Designing a minibinder for a bacterial YokE-like PH domain

The target is a bacterial YokE-like PH domain-containing protein, or possibly one domain of it. Its binding site combines an exposed strand, available for backbone pairing, with a neighboring helix that carries both hydrophobic and polar side chains and the loop that joins them.

Target sequence: MQIKDYLNEILDILSTNPFIESQNLAFEERPPNAAFIAGTIIFTNSAKLHFKEFVVFKAEGVNILKYGYNFLSKDTTLIFRYDNALDPQAKKLSTYPEHKHIPEELLPAKRPSFKEVLREITGLIEREK

Starting binder, 77 residues: MRTYRLEDEGITIYVAVEEFPDGRILFSFIYEEDGRFYRYAVLKDGNRWDIGGPLPRDARLQRVLFKFVRAAIEYAS

Modelled complex:
């Protein structure tokens, strides 16, 4: 997979979600085979997803080395965050370094796909309405 | 600056293409929805891309917009 193919894949995933009001992406190629991707997605309920990924492209596919998927309410309070930062508080979790934050909790979680993150967000938005 | 009128599936989208002296390329896609005009931008700056803007609510308009956004990314690559 080439670097621009991954950018188009992310755009395709975003363009099929009816709850997205606006999107802004930054994509930085880091030759020969890496990229940094960051974005802010504003949903129809004014909640926001801030995400970032550092990816390496190999013959077998995309390897996501670092990620953060940070979903906030319209009031900027945390709803959830998935990340793989080397957080000392996450060391006890079976999925370390991968983990999920929700208000006042730290949970085991492997990295969700970008589609799965959007599906979780969509479910939360539908439950509010 | 070059301006084009793009048509597909009965949808009209305008694009302004600006090439700057420092090598940046900016595509500004302009679409109309409910009597208002909106801008969705694709900026290439060396190895960096900045892409985004408000999205149409109408599914057909959104599909046509992203068809042209993908073409702009391919062109500038």
């Amino acid at each position: 997979m080439q670097i621009k193919d991954y950018l188009n894949e992310i755009l395709d995933i975003l363009s099929t979600n009816p709850f997205i009001e606006s999107q802004n992406l930054a994509f930085e190629e880091r030759p020969p085979n890496a990229a940094f991707i960051a974005g802010t997605i504003i949903f129809t309920n004014s909640a926001k997803l801030h995400f970032k990924e550092f990816v390496v492209f190999k013959a077998e596919g995309v390897n996501i080395l670092k990620y953060g998927y940070n979903f906030l309410s319209k009031d900027t309070t945390l709803i959830f965050r998935y990340d793989n930062a080397l957080d000392p508080q996450a060391k006890k979790l079976s999925t370390y370094p991968e983990h999920k934050h929700i208000p006042e909790e730290l949970l085991p979680a492997k990295r969700p796909s970008f589609k799965e993150v959007l599906r979780e967000i969509t479910g939360l938005i539908e439950r509010e309405k | 600056m070059r301006t084009y009128r793009l048509e597909d599936e009965g949808i009209t989208i305008y694009v302004a293409v600006e090439e700057f002296p420092d090598g940046r390329i900016l595509f500004s896609f302009i679409y109309e929805e409910d009597g208002r005009f909106y801008r969705y931008a694709v900026l290439k700056d060396g190895n960096r891309w900045d892409i985004g803007g408000p999205l149409p609510r109408d599914a057909r308009l959104q599909r046509v917009l992203f068809k042209f956004v993908r073409a702009a990314i391919e062109y500038a690559s």

The starting binder lays its fifth strand along the target's, making backbone hydrogen bonds at alternate target residues from Glu21 to Glu29. The binder's helix meets the target's helix between Lys4 and Ser15. All structures and binding effects described here are computed, and none is measured. Each candidate carries one mutation to the current lead, the best binder so far, which at first is the starting design.

1. Problem: What does Asn47Asp do in the loop before the binder's pairing strand? Solution: It is expected to hurt, and Asn47 stays. Both residues rest against target Glu29 and share a backbone hydrogen bond with it. Aspartate, however, brings a negative charge close to that glutamate, so repulsion is the likely cost.

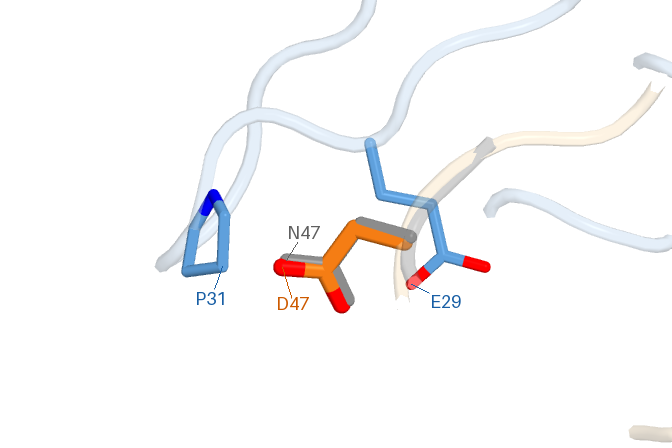
Asn47Asp near target Glu29 and Pro31, with the old side chain in gray, the new one in orange and target residues in blue. The close-ups each come from a single predicted structure, whose polar contacts are dashed; the text follows the consensus of the predictions, so the two can differ.

2. Problem: How does Ile73Ala, in the binder's helix, fare? Solution: The modelled interaction gets much weaker, so the mutation is dropped. Isoleucine sits against target Leu7, whereas alanine only grazes target Asn8. A lone methyl group is probably too short to cover this hydrophobic patch.

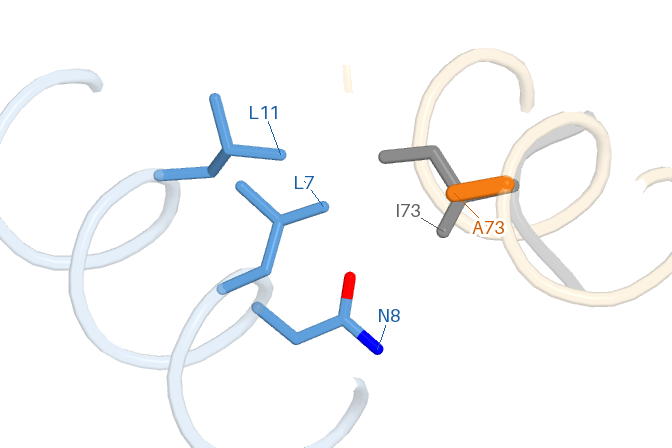
Ile73Ala beside target Leu7, Asn8 and Leu11.

3. Problem: What follows from Trp49Phe on the pairing strand? Solution: This candidate is a better predicted binder and becomes the current lead. Phenylalanine preserves the packing against target Leu7 and Phe27 and the backbone bond to Phe27, while giving up tryptophan's hydrogen bond to target Glu29. The smaller ring may fit more easily in this design, but no new contact explains the gain.

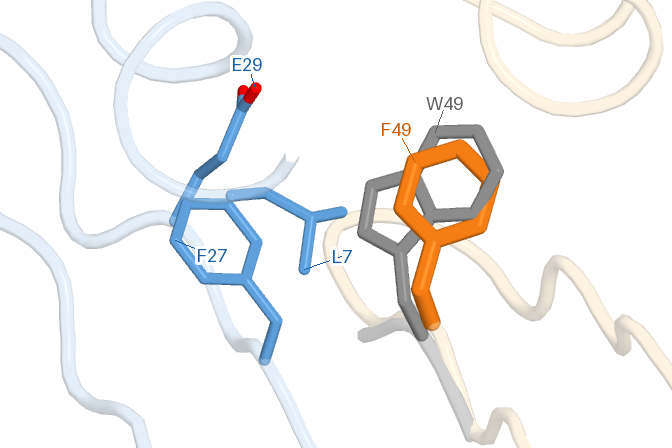
Trp49Phe with target Leu7, Phe27 and Glu29.

4. Problem: What is the effect of Gln62Arg in the binder's helix? Solution: It is computed to be favorable and is carried forward. Arginine lies against target Ser15 as glutamine does, and adds hydrogen bonds to the target backbone at Ser15, Asn17 and Ile20. Its reach and multiple donors probably suit the carbonyls exposed where the target's helix becomes a loop. Elsewhere, binder Ile51 gains contact with target Leu25, and binder Phe49 stops packing against target Phe27.

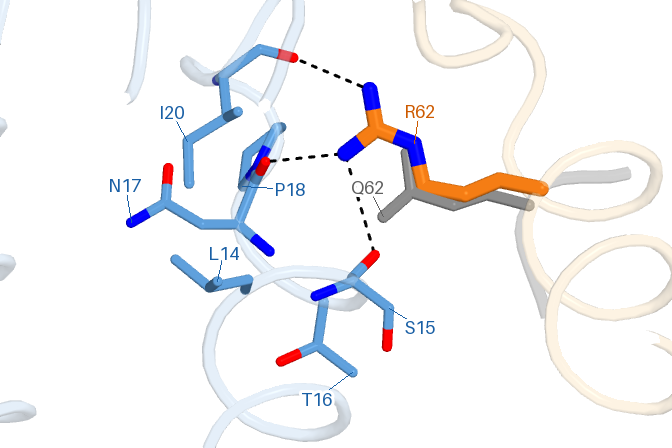
Gln62Arg among target Ser15, Asn17, Ile20 and their neighbors.

5. Problem: Does Phe49Tyr, which adds a hydroxyl to the ring, alter the prediction? Solution: It comes out about level, and the current lead keeps Phe49. Tyrosine retains the backbone bond to target Phe27 and adds packing against target Lys4 and Phe27. Extra contacts evidently need not strengthen predicted binding.

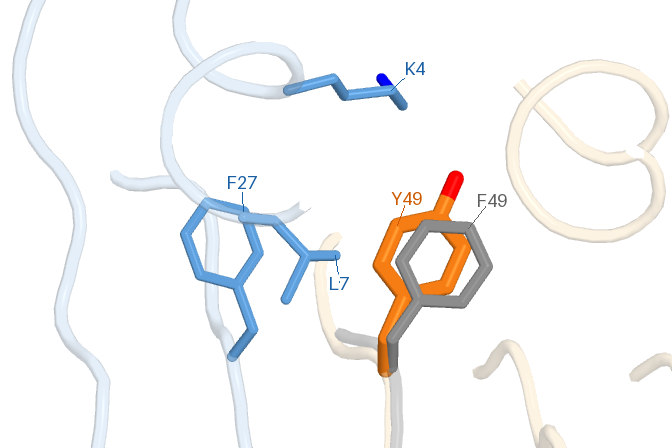
Phe49Tyr next to target Lys4, Leu7 and Phe27.

6. Problem: What happens with Gly53Leu on the pairing strand? Solution: The candidate falls far behind in the prediction, and Gly53 stays. The backbone bond to target Gln23 survives, but leucine adds no packing. Binder Ile51 loses contact with target Leu25, and binder Arg62 no longer lies against target Ser15, suggesting that the added bulk shifts the surrounding interface.

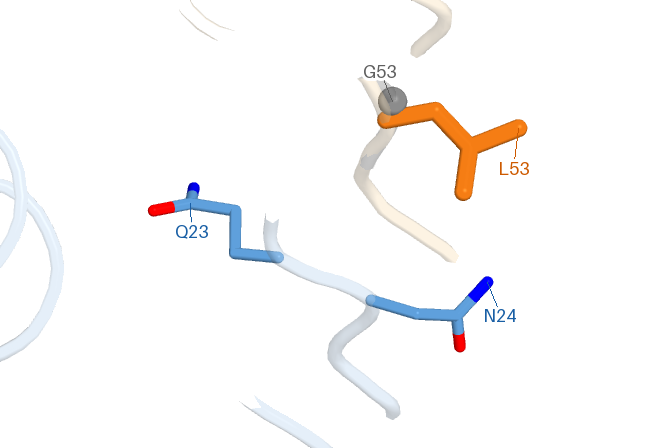
Gly53Leu opposite target Gln23 and Asn24.

7. Problem: How does Ile73Trp in the binder's helix compare with the current lead? Solution: It is a poorer predicted binder and is set aside. Tryptophan keeps contact with target Leu7, reaches target Lys4 and Phe27, and hydrogen-bonds to target Asn8. Binder Phe49 and Glu74 also gain contacts, but binder Ile51 loses its packing against target Leu7 and Leu25. The large ring may win its contacts by displacing a more valuable neighbor.

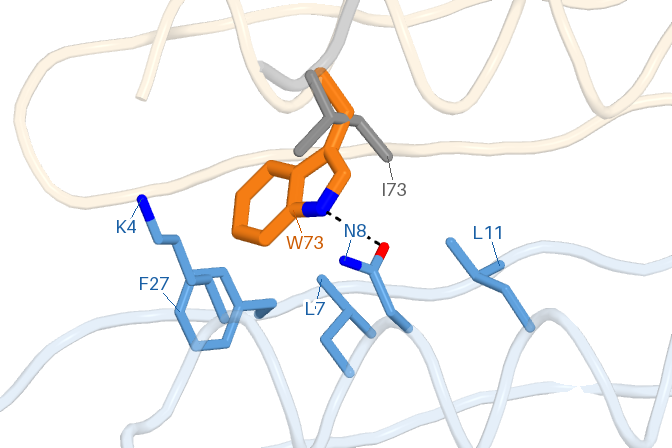
Ile73Trp amid target Lys4, Leu7, Asn8, Leu11 and Phe27.

8. Problem: What does Gly52Phe do on the pairing strand? Solution: It is computed to be unfavorable, so Gly52 remains. Glycine lightly brushes target Gln23 and Asn24, while phenylalanine settles against Asn24. That polar side chain may be a poor partner for a large hydrophobic ring, though the contacts alone do not establish the cause.

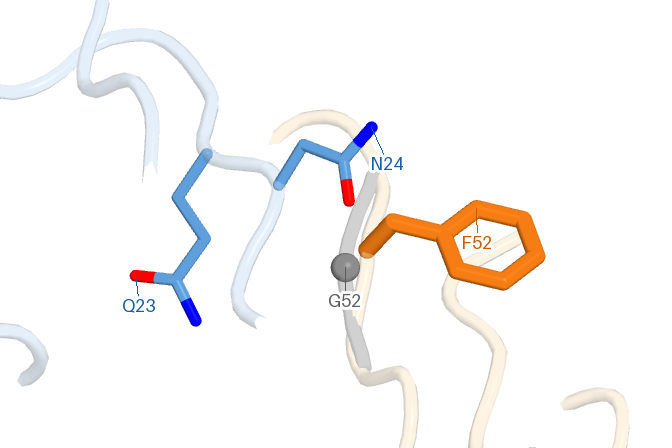
Gly52Phe alongside target Gln23 and Asn24.

9. Problem: What comes of Ile51Glu, in the middle of the same strand? Solution: The modelled interaction gets weaker, and Ile51 is retained. Glutamate keeps the backbone bond and packing with target Leu25 but loses isoleucine's contacts with target Leu7 and Leu11. These leucines offer a carboxylate no polar partner, which probably adds to the cost of the lost packing.

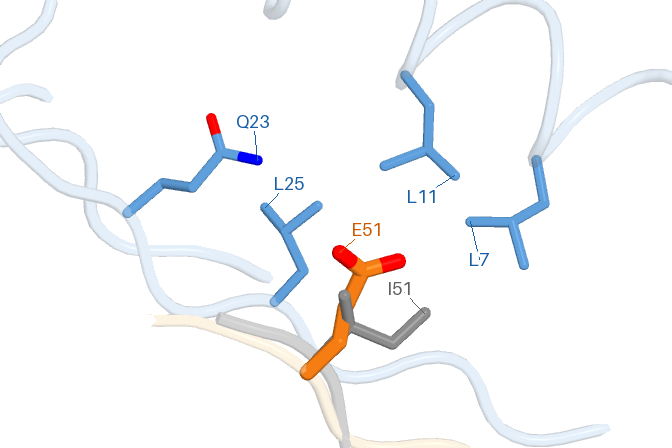
Ile51Glu with target Leu7, Leu11, Gln23 and Leu25.

10. Problem: How does Asp50Val, one position earlier, turn out? Solution: Predicted binding is essentially unchanged, and Asp50 stays. Neither residue does more than skim target Leu25 and Ala26, so valine has little to bury. A salt bridge between binder Arg48 and target Glu28 disappears without an evident net cost.

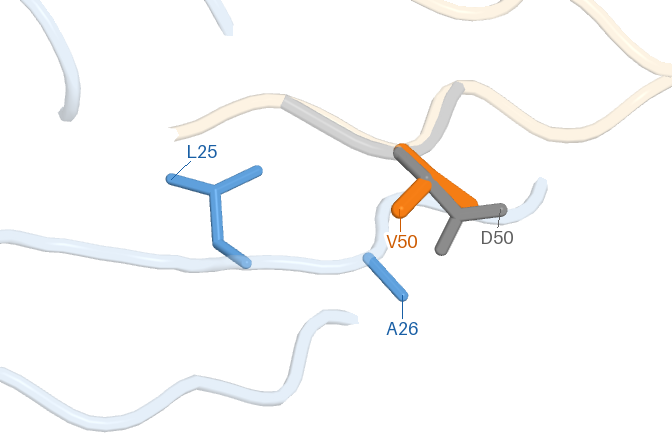
Asp50Val near target Leu25 and Ala26.

11. Problem: What is expected of Leu55Ile, in the loop after the pairing strand? Solution: It is computed to be roughly neutral and is not adopted. Contact with target Ile20 and the backbone bond to target Glu21 persist, while other packing moves from target Gln23 to Ser22. Binder Arg62 loses its bonds to target Asn17 and Ile20, so those bonds may not be the whole reason for arginine's predicted benefit.

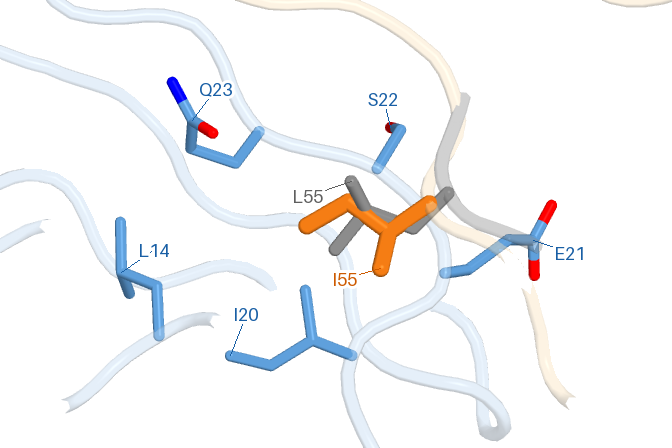
Leu55Ile beside target Leu14 and Ile20 through Gln23.

12. Problem: What does Asn47Tyr do in the loop at the strand's other end? Solution: The prediction hardly moves, leaving Asn47 in place. Tyrosine maintains the backbone bond and packing with target Glu29 and also reaches target Pro31. Tolerance of this large neutral residue supports charge as the trouble with aspartate.

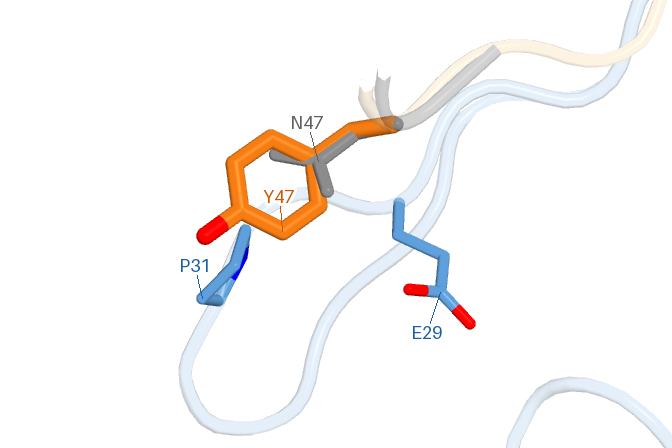
Asn47Tyr by target Glu29 and Pro31.

13. Problem: How does Phe66Asn in the binder's helix fare? Solution: It comes out ahead in the prediction and joins the current lead. Phenylalanine rests against target Leu11 and Ser15; asparagine keeps the Ser15 contact and hydrogen-bonds to target Asp12. A small amide plausibly suits this polar stretch of helix. Binder Arg70 also gains packing against target Asp12, and binder Phe49 against target Lys4 and Phe27, while binder Ile51 loses its packing against target Leu25.

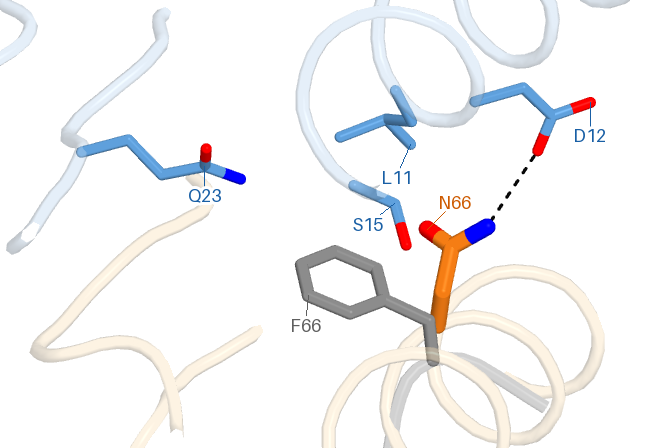
Phe66Asn with target Leu11, Asp12, Ser15 and Gln23.

14. Problem: What results from Gly53Asn on the pairing strand? Solution: It is expected to hurt greatly, and glycine is kept. Asparagine contacts target Ser22 and Gln23 and bonds to the Gln23 backbone, but the original bond between the two backbones is gone. Binder Tyr40 and Arg62 lose packing against target Gln23 and Ser15, respectively. With leucine also far behind in the prediction, lack of room seems likelier than polarity as the cause.

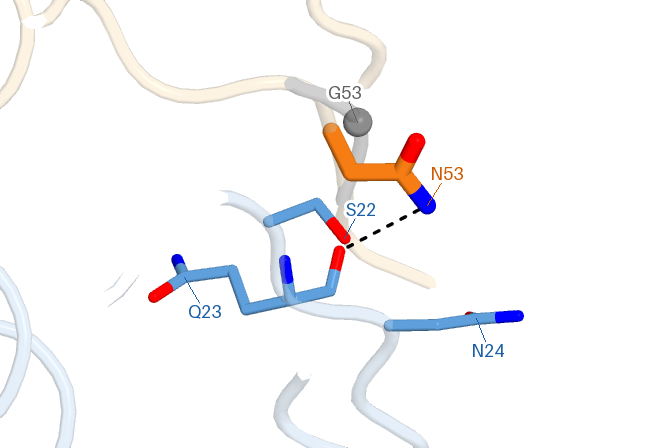
Gly53Asn opposite target Ser22, Gln23 and Asn24.

15. Problem: Does Asp50Asn, which removes a charge from that strand, make a difference? Solution: The modelled interaction stays about as strong, and the current lead stands. Asparagine, like aspartate and valine, only grazes target Leu25 and Ala26. This side chain appears to contribute little to the interface.

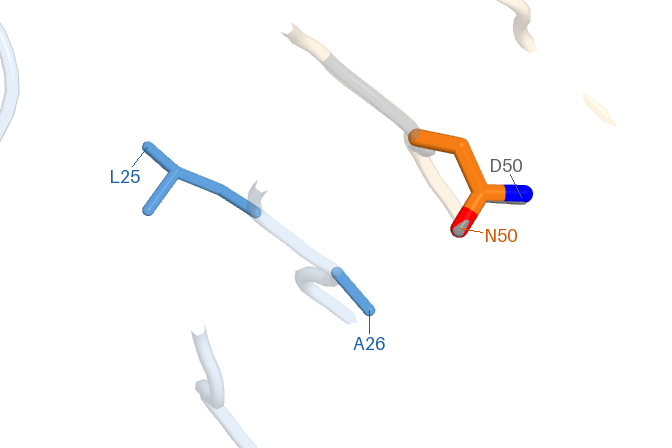
Asp50Asn next to target Leu25 and Ala26.

16. Problem: What is the effect of Arg63Leu in the binder's helix? Solution: The candidate roughly ties in the prediction, so Arg63 stays. Arginine has no lasting contact with the target, while leucine touches target Ser15. Meeting a small polar residue probably buries too little hydrophobic surface to matter.

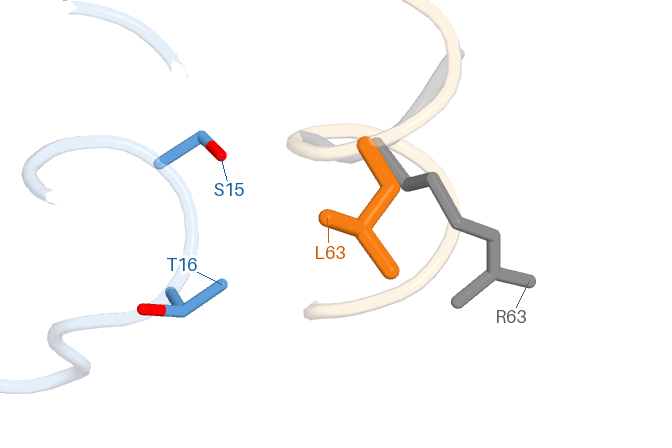
Arg63Leu near target Ser15 and Thr16.

17. Problem: What happens when Phe49Trp restores the original ring on the pairing strand? Solution: It is computed to make little difference, and Phe49 remains. Both rings lie against target Lys4 and Phe27 with the backbone bond intact, although binder Arg48 loses its packing and salt bridge with target Glu28. Phenylalanine's earlier predicted advantage may depend on the surrounding sequence, which now includes binder Arg62 and Asn66.

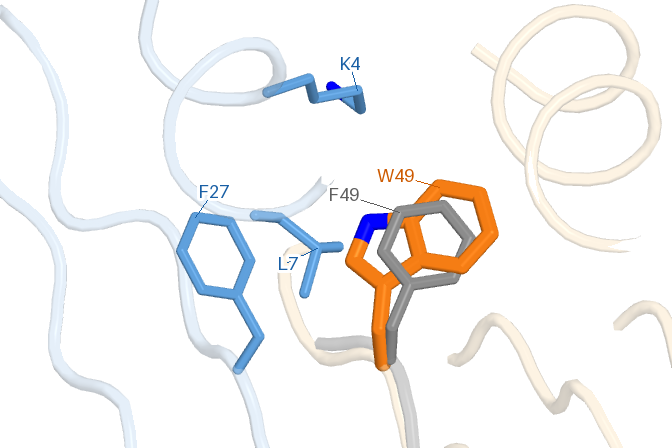
Phe49Trp with target Lys4, Leu7 and Phe27.

The best design overall carries Trp49Phe, Gln62Arg and Phe66Asn. It is a far better predicted binder than the start, and its interface is modelled with confidence.

Final binder: MRTYRLEDEGITIYVAVEEFPDGRILFSFIYEEDGRFYRYAVLKDGNRFDIGGPLPRDARLRRVLNKFVRAAIEYAS

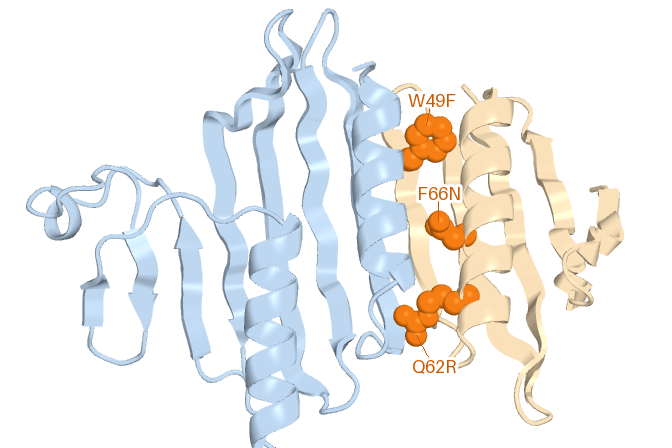
The final complex, with the target in pale blue, the binder in pale orange and the side chains that differ from the start as orange spheres.

Against this target, the predictions favor a paired strand backed by well-fitted hydrophobic side chains. Binder positions 47, 49, 51, 53 and 55 make backbone bonds to target Glu29, Phe27, Leu25, Gln23 and Glu21, respectively. Binder Ile51 covers target Leu7 and Leu11, and binder Ile73 joins it on Leu7. Binder position 49 accepts all three aromatic residues tried, with phenylalanine at least level with the others, and position 55 takes leucine or isoleucine.

Around that core, the predictions favor polar partners: binder Arg62 for the backbone of the target's loop, and binder Asn66 and Arg70 for target Asp12. Binder Tyr40 also bonds to target Gln23, though neither it nor Arg70 is tested by mutation. The changes tried at binder positions 50 and 63 matter little.

In the binder, the predictions most strongly disfavor replacing Gly53 or shrinking Ile73 to alanine. They also argue against large rings at positions 52 and 73, and against negative charge at position 47, beside target Glu29, or at position 51, among the target's leucines.